# Fitting a nanobody to a plasmid stabilization system protein

The starting design is a nanobody whose loops lie across the helices and a strand of its target, a plasmid stabilization system protein from unclassified Planctomycetota. Nothing here has been made or assayed: structures and outcomes alike are computed.

Target: MSELRLTDRALADLDEIARRSVREWSSRVAGEYLDDLNAALGRLEENPGLLRGHSDYSGRLQFYGVREHVLVCDVFDGRIFILTVWHGAMDIVGRLEKLEPQLVQEAELMARKLEKPL

Starting nanobody: EVQLVESGGGLVQPGGSLRLSCAASGFTFSFFNMAWFRQAPGKEREFVAESTRGGSTNYGASVVGRFTMSRDDSKNTVYLQMNSLRAEDTAVYYCAARVALGTRTYYDYWGQGTLVTVSS

This is the structural model for those sequences.
């Protein structure tokens, strides 16, 4: 079982999705989305092999779809880092060309903090 | 900006009671498990209580039966009612939050703490 960590960016993305879901639908529907996301993260913790590549992308980041969103992940140091959460209609390859170095840096900074006691 | 702000700490005699509050902002409160932890001088941080998104409440063995945690999602606030206080309950009490996702046990957000001193 791999340890799963969410970066500050991923937490903010999830919070925005949650607020939008409550605003546009209802607290019940937003809760159902959270339940589906929770189940997906549980499956990833047990089996990181469920993470997928993307056909037009040759880098090291991996992906997993939940509802209308895609979890953008990096796996290292025995951990799954959720770097950001994007809408599935986004141009993932174009966005990664611009953002991948920063996303990876954010995960690496988080990993260094986990080596130090709180 | 995420904030967790504890209040209600203070000096109390053994056998007394205190009620702690934690006001939360900057995140979708109802999607988080909320918890209380405490840390006495020279000791490791100890779990006190957790109120899950699903409405369950869990307590550490050292406080069960004496402490009651509650949450009010409409006010983005959690409470810890501490009764029958003992000297060993003296600690800084921290509010913590974790998004209710996966099997993760670590907490994403922490408050600055409020000091509870139980002394005669």
């Amino acid at each position: 079982m791999s340890e799963l960590r969410l970066t500050d960016r991923a937490l903010a993305d999830l919070d925005e999705i949650a607020r939008r879901s409550v605003r546009e639908w209802s607290s019940r529907v937003a809760g159902e989305y959270l339940d589906d996301l929770n189940a997906a993260l549980g499956r990833l913790e047990e089996n990181p092999g469920l993470l997928r590549g993307h056909s037009d992308y040759s880098g090291r980041l991996q992906f997993y779809g939940v509802r209308e969103h895609v979890l953008v992940c990096d796996v290292f140091d025995g951990r799954i880092f959720i770097l950001t959460v994007w809408h599935g209609a986004m141009d993932i390859v174009g966005r990664l060309e611009k953002l991948e170095p920063q996303l990876v840096q954010e995960a690496e900074l988080m990993a260094r903090k986990l080596e130090k006691p709180l | 900006e995420v904030q967790l702000v504890e209040s209600g700490g203070g000096l109390v005699q053994p056998g007394g009671s205190l009620r702690l509050s934690c006001a939360a902002s900057g995140f979708t409160f109802s999607f988080f498990n909320m918890a209380w932890f405490r840390q006495a001088p020279g000791k490791e941080r100890e779990f006190v209580a957790e109120s899950t998104r699903g409405g369950s409440t869990n307590y550490g063995a050292s406080v069960v039966g004496r402490f009651t945690m509650s949450r009010d999602d409409s006010k983005n606030t959690v409470y810890l009612q501490m009764n029958s206080l003992r000297a060993e309950d003296t600690a800084v009490y921290y509010c913590a939050a974790r998004v209710a996702l996966g099997t993760r046990t670590y907490y994403d957000y922490w408050g600055q703490g409020t000091l509870v001193t139980v002394s005669s």

Numbering runs sequentially along each chain, not by an antibody scheme. In CDR1, Thr28 hydrogen-bonds to the target's Asp15, and Phe31 rests on its Ala18, Ala30 and Leu34. Arg53 of CDR2 forms a salt bridge with the target's Asp35, while CDR3 spans the target's Leu11, Asn38 and Glu45 and the strand from Leu4 to Leu6. Every mutation is in the nanobody and is made on the running best.

## The CDR3 loop

Q: Leu101 lies against the target's Leu34, Leu37, Asn38 and Leu41. Would L101P strengthen the predicted grip?

A: Yes, greatly, and this mutant becomes the running best. Pro101 touches the target's Asn38 and Gly42, and the binder's Phe31 trades Ala30 for Asn38. Gly102 and Thr103 lose backbone hydrogen bonds to the target, so the gain may come from reshaping the loop or shedding leucine's bulk.

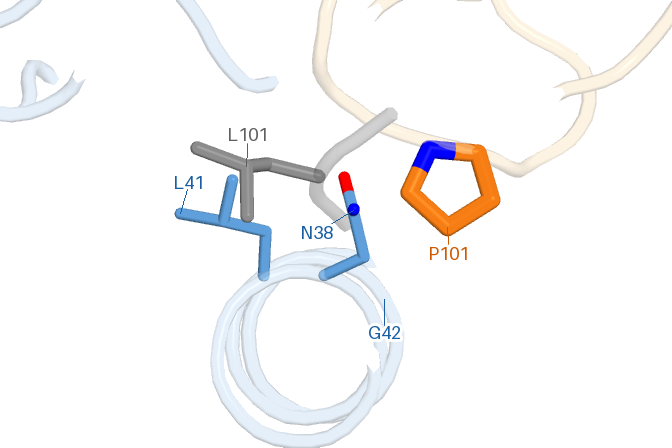
L101P near the target's Asn38, Leu41 and Gly42, with the old side chain gray, the new one orange and target residues blue. Each close-up shows one of several predicted models, with close polar atoms joined by dashes; a bond that most other predictions lack is treated as absent in the text.

Q: Arg104 now rests against the target's Glu45. Quick check on R104Y: predicted gain, loss or wash?

A: A wash, so arginine stays. Tyr104 finds no lasting partner, which suggests that arginine's contact and positive charge contribute little.

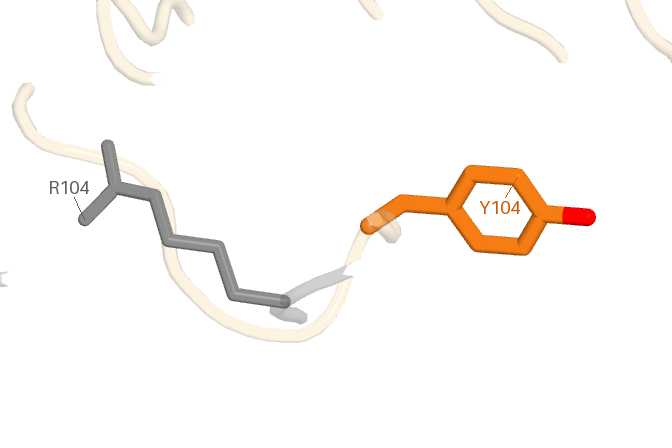
R104Y, with no target residue near enough to be drawn.

Q: Tyr109 covers the target's Leu11. Does Y109N weaken or strengthen predicted binding?

A: It weakens it sharply. The mutant cannot be placed reliably on the target, probably because a small polar amide cannot shield leucine as an aromatic ring does.

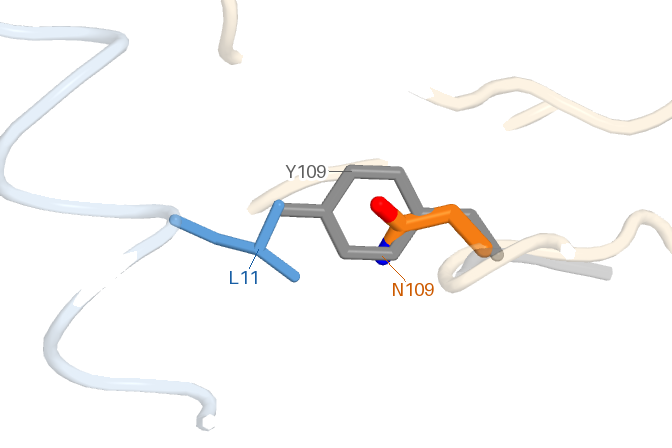
Y109N beside the target's Leu11.

Q: Pro101 meets the target's Asn38 and Gly42. How does P101I change predicted affinity?

A: It lowers it a great deal, leaving the binding position uncertain. Like the original leucine, isoleucine may be too bulky a hydrocarbon for this part of the loop.

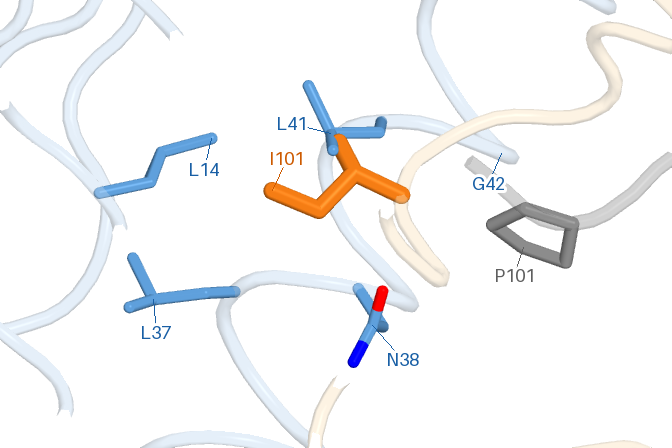
P101I overlaid on the earlier pose, near the target's Leu37, Asn38, Leu41 and Gly42.

## CDR1 and CDR2 on the helices

Q: Phe32 also touches the target's Leu11. Would ordering F32I give me a better predicted binder?

A: No, a much worse one, with no dependable docking arrangement. Isoleucine is hydrophobic too, so the ring's shape or reach probably matters.

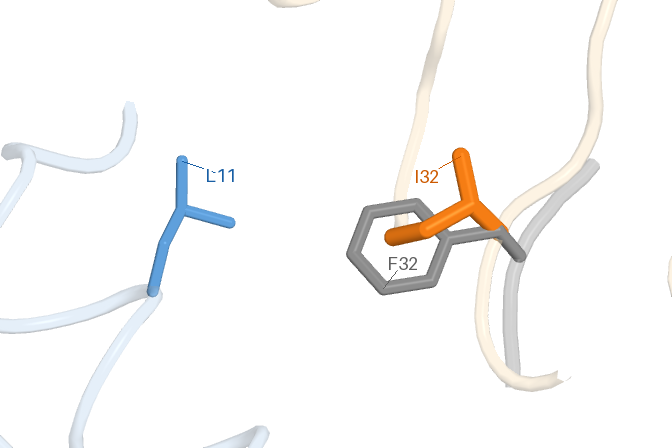
F32I beside the target's Leu11.

Q: Arg53 pairs with the target's Asp35, hydrogen-bonds to its Gly31 backbone and leans on its Leu34. Would R53L tighten the modelled grip?

A: No, it loosens it severely, and no trustworthy complex emerges. Leucine can form neither the salt bridge nor the hydrogen bond, which likely explains the loss.

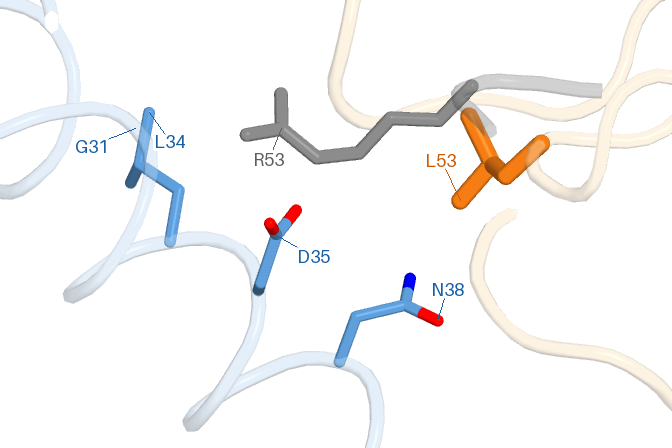
R53L among the target's Gly31, Leu34, Asp35 and Asn38.

Q: R53K puts another positive residue in place of that arginine, facing the same Gly31, Leu34 and Asp35. Predicted gain, loss or wash?

A: A large loss. Lys53 keeps the salt bridge, and the binder's Thr103 gains a hydrogen bond to Glu45, but the Gly31 and Leu34 contacts disappear. Charge alone seems insufficient: arginine's broad guanidinium group can serve several partners at once.

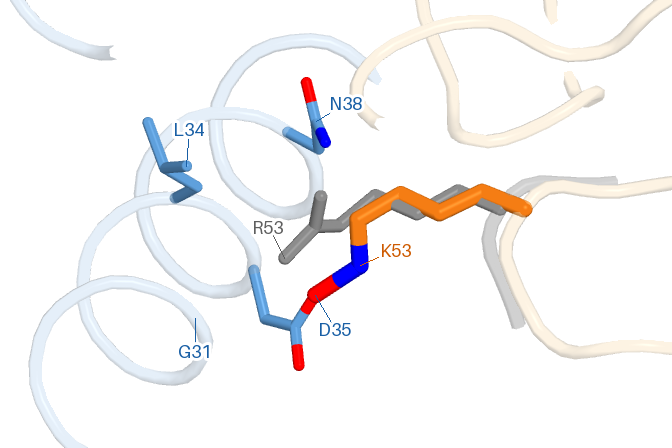
R53K among the target's Gly31, Leu34, Asp35 and Asn38.

Q: Phe31 nestles among the target's Leu14, Ala18, Leu34, Leu37 and Asn38. Is F31R expected to weaken or strengthen binding?

A: To weaken it drastically. The model gives no convincing placement, presumably because burying a charge in this mostly hydrophobic pocket is costly.

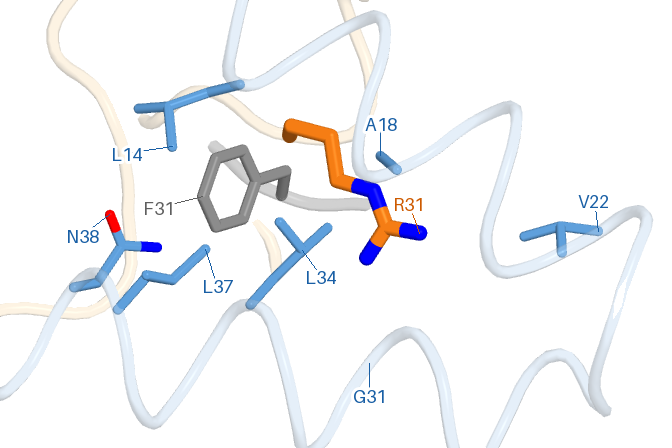
F31R among the target's Leu14, Ala18, Leu34, Leu37 and Asn38.

## CDR3 and the edge of CDR1

Q: Arg104 still lies against the target's Glu45. How does R104G change computed affinity?

A: It raises it, and the mutation is carried forward. Gly104 has no firm hold on the target, so contacts do not explain the gain. Glycine may let the loop bend more comfortably.

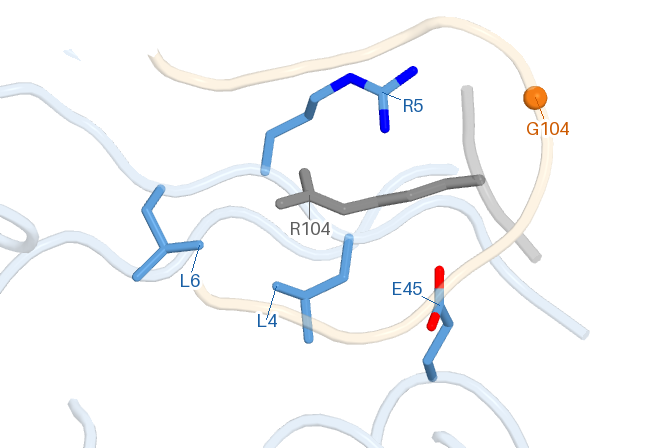
R104G near the target's Leu4, Arg5, Leu6 and Glu45.

Q: Phe27 only grazes the target's Asp15. Would ordering F27W get me a better binder, going by the predictions?

A: No, a far poorer one. Trp27 also just brushes Asp15, and although the binder's Arg53 adds packing against Asp35, Thr28 loses a hydrogen bond to Asp15. The larger ring may nudge CDR1 out of position.

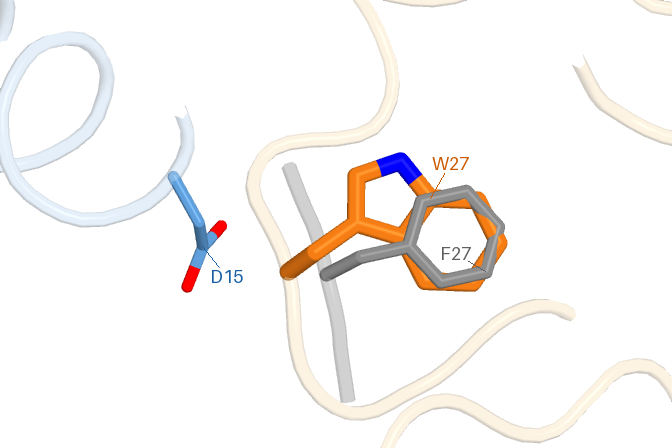
F27W beside the target's Asp15.

Q: In the running best, Pro101 touches the target's Gly42. Would P101N strengthen the predicted hold?

A: Yes, and this mutant becomes the running best. Asn101 sits against the target's Asn38, and their backbones share a hydrogen bond. The binder's Phe31 gains contact with Ala18 and a backbone hydrogen bond to Asn38, while Tyr106 leaves the target's Leu114. Asparagine restores the backbone NH that proline lacks and adds a compact polar side chain, a combination that may suit this spot.

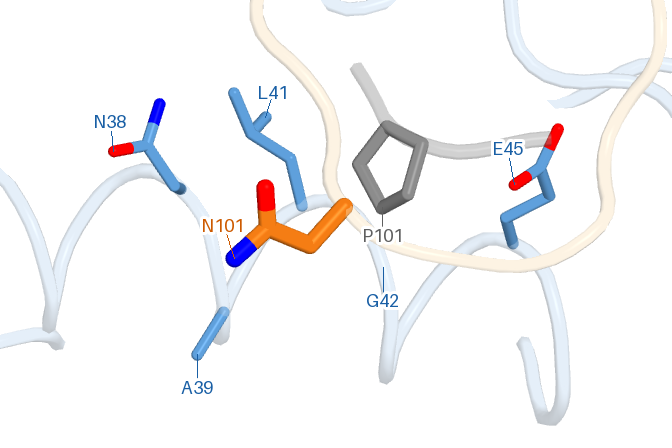
P101N near the target's Asn38, Ala39, Leu41, Gly42 and Glu45.

Q: Arg98 has no persistent contact with the target. Is R98T a predicted gain, loss or wash?

A: A heavy loss, with the docking left in doubt. Target contacts offer no explanation; Arg98 may support the shape of CDR3 from within.

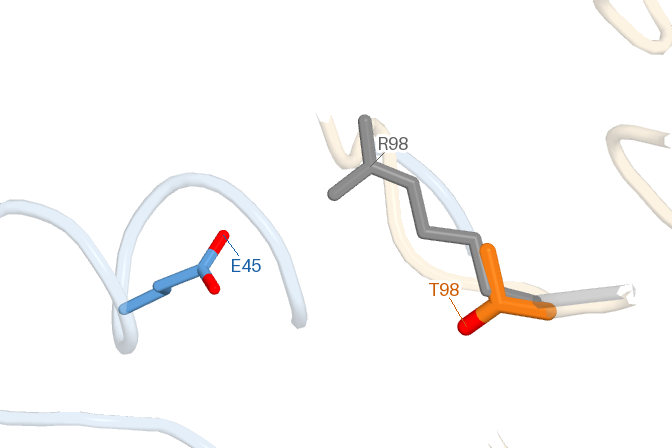
R98T overlaid on the earlier pose, with the target's Glu45.

## Around the target's Asn38 and Glu45

Q: Asn101 packs against the target's Asn38 and bonds to it backbone to backbone. Does N101L weaken or strengthen modelled binding?

A: It weakens it greatly. Leu101 makes no stable contact, despite having a backbone NH. Both proline and asparagine outperform leucine, and isoleucine also fares badly, suggesting that bulky aliphatic side chains fit poorly here.

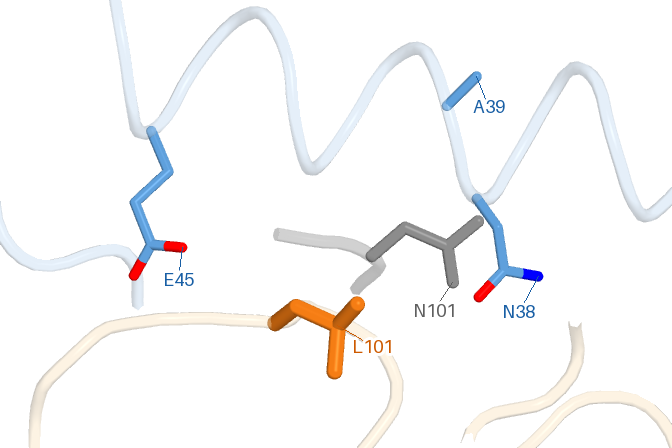
N101L near the target's Asn38, Ala39 and Glu45.

Q: Gly104 scarcely reaches the target's Glu45. What does G104I do to predicted affinity?

A: It lowers it steeply, even though Ile104 now presses against Glu45. Isoleucine offers that charged residue no polar partner, and branching next to the backbone may restrict a loop that seems to favor glycine's freedom.

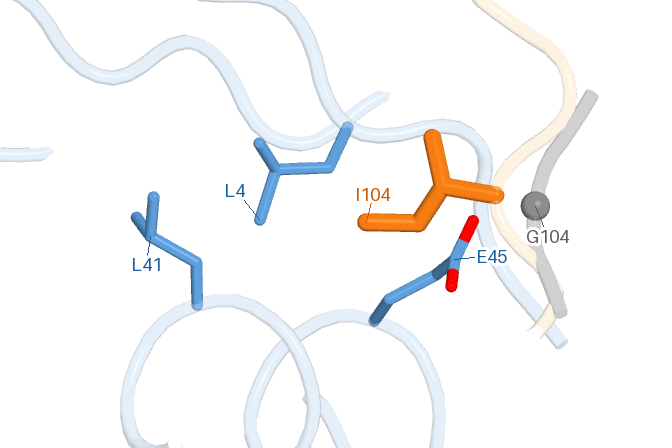
G104I near the target's Leu4, Leu41 and Glu45.

Q: Phe31 fills the pocket formed by the target's Leu14, Ala18, Leu34, Leu37 and Asn38, and its backbone bonds to Asn38. Would ordering F31Y give me a better predicted binder?

A: No, a much weaker one, whose position cannot be pinned down. Tyrosine adds only a hydroxyl, so the pocket probably lacks the room or the polar partner for it.

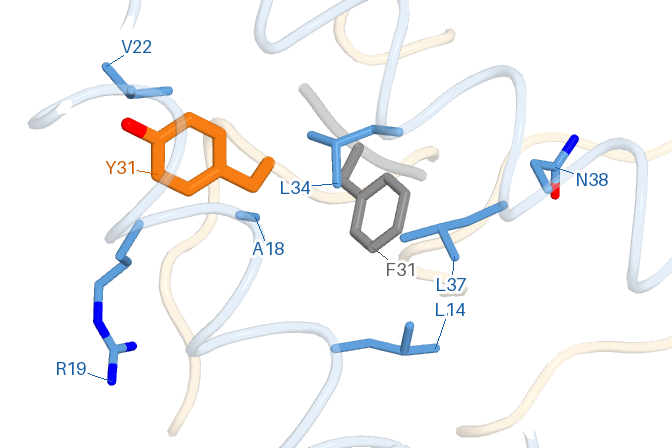
F31Y among the target's Leu14, Ala18, Leu34, Leu37 and Asn38.

Q: Ala100 touches the target's Leu41. Would A100Y strengthen the computed grip?

A: No, it weakens it. Tyr100 keeps Leu41, reaches Gly42 and hydrogen-bonds to Glu45, while the binder's Tyr106 regains Leu114. However, Phe31 picks up Ala30 while losing Leu14, Leu37 and its backbone bond to Asn38. The added bulk seems to pull Phe31 partly out of its pocket.

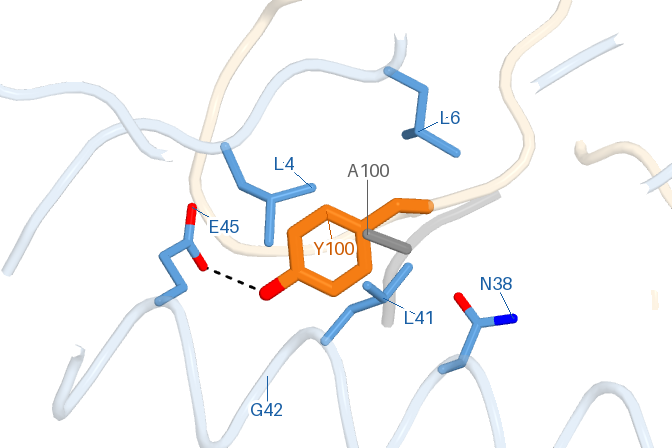
A100Y near the target's Asn38, Leu41, Gly42 and Glu45.

## What the target wants

The best design overall differs from the start by L101N and R104G. It is predicted to bind far better, through a confidently modelled interface.

Final nanobody: EVQLVESGGGLVQPGGSLRLSCAASGFTFSFFNMAWFRQAPGKEREFVAESTRGGSTNYGASVVGRFTMSRDDSKNTVYLQMNSLRAEDTAVYYCAARVANGTGTYYDYWGQGTLVTVSS

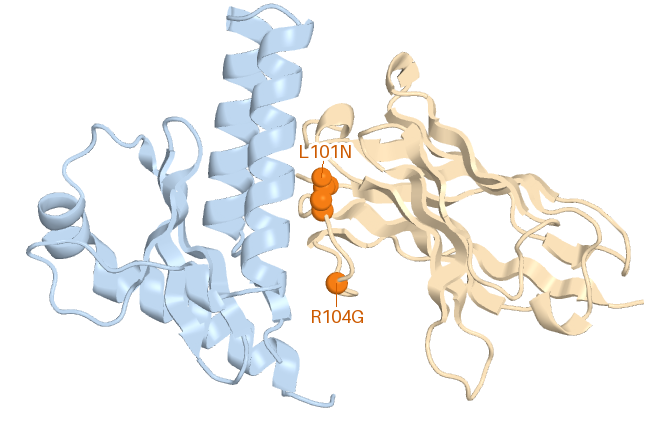
The final complex, with the target pale blue, the binder pale orange and the changed side chains as orange spheres.

The predictions favor phenylalanine at binder position 31, in the target's leucine-lined pocket, and the aromatic Phe32 and Tyr109 over its Leu11. They favor arginine at 53, which reaches the target's Gly31, Leu34, Asp35 and Asn38, and keeping Thr28 bonded to its Asp15. The target's Asn38 is a hub for hydrogen bonds from the binder's backbone at 31, 99 and 101. Nearby, CDR3 does best with alanine at 100, a compact asparagine at 101 and glycine at 104.

The predictions argue against a charge or hydroxyl at 31, lysine or leucine at 53, bulky aliphatic residues at 101, and isoleucine at 104. Phe27 and Arg98 appear worth keeping although they hardly meet the target, and new contacts with its Glu45 are no guarantee of better predicted binding.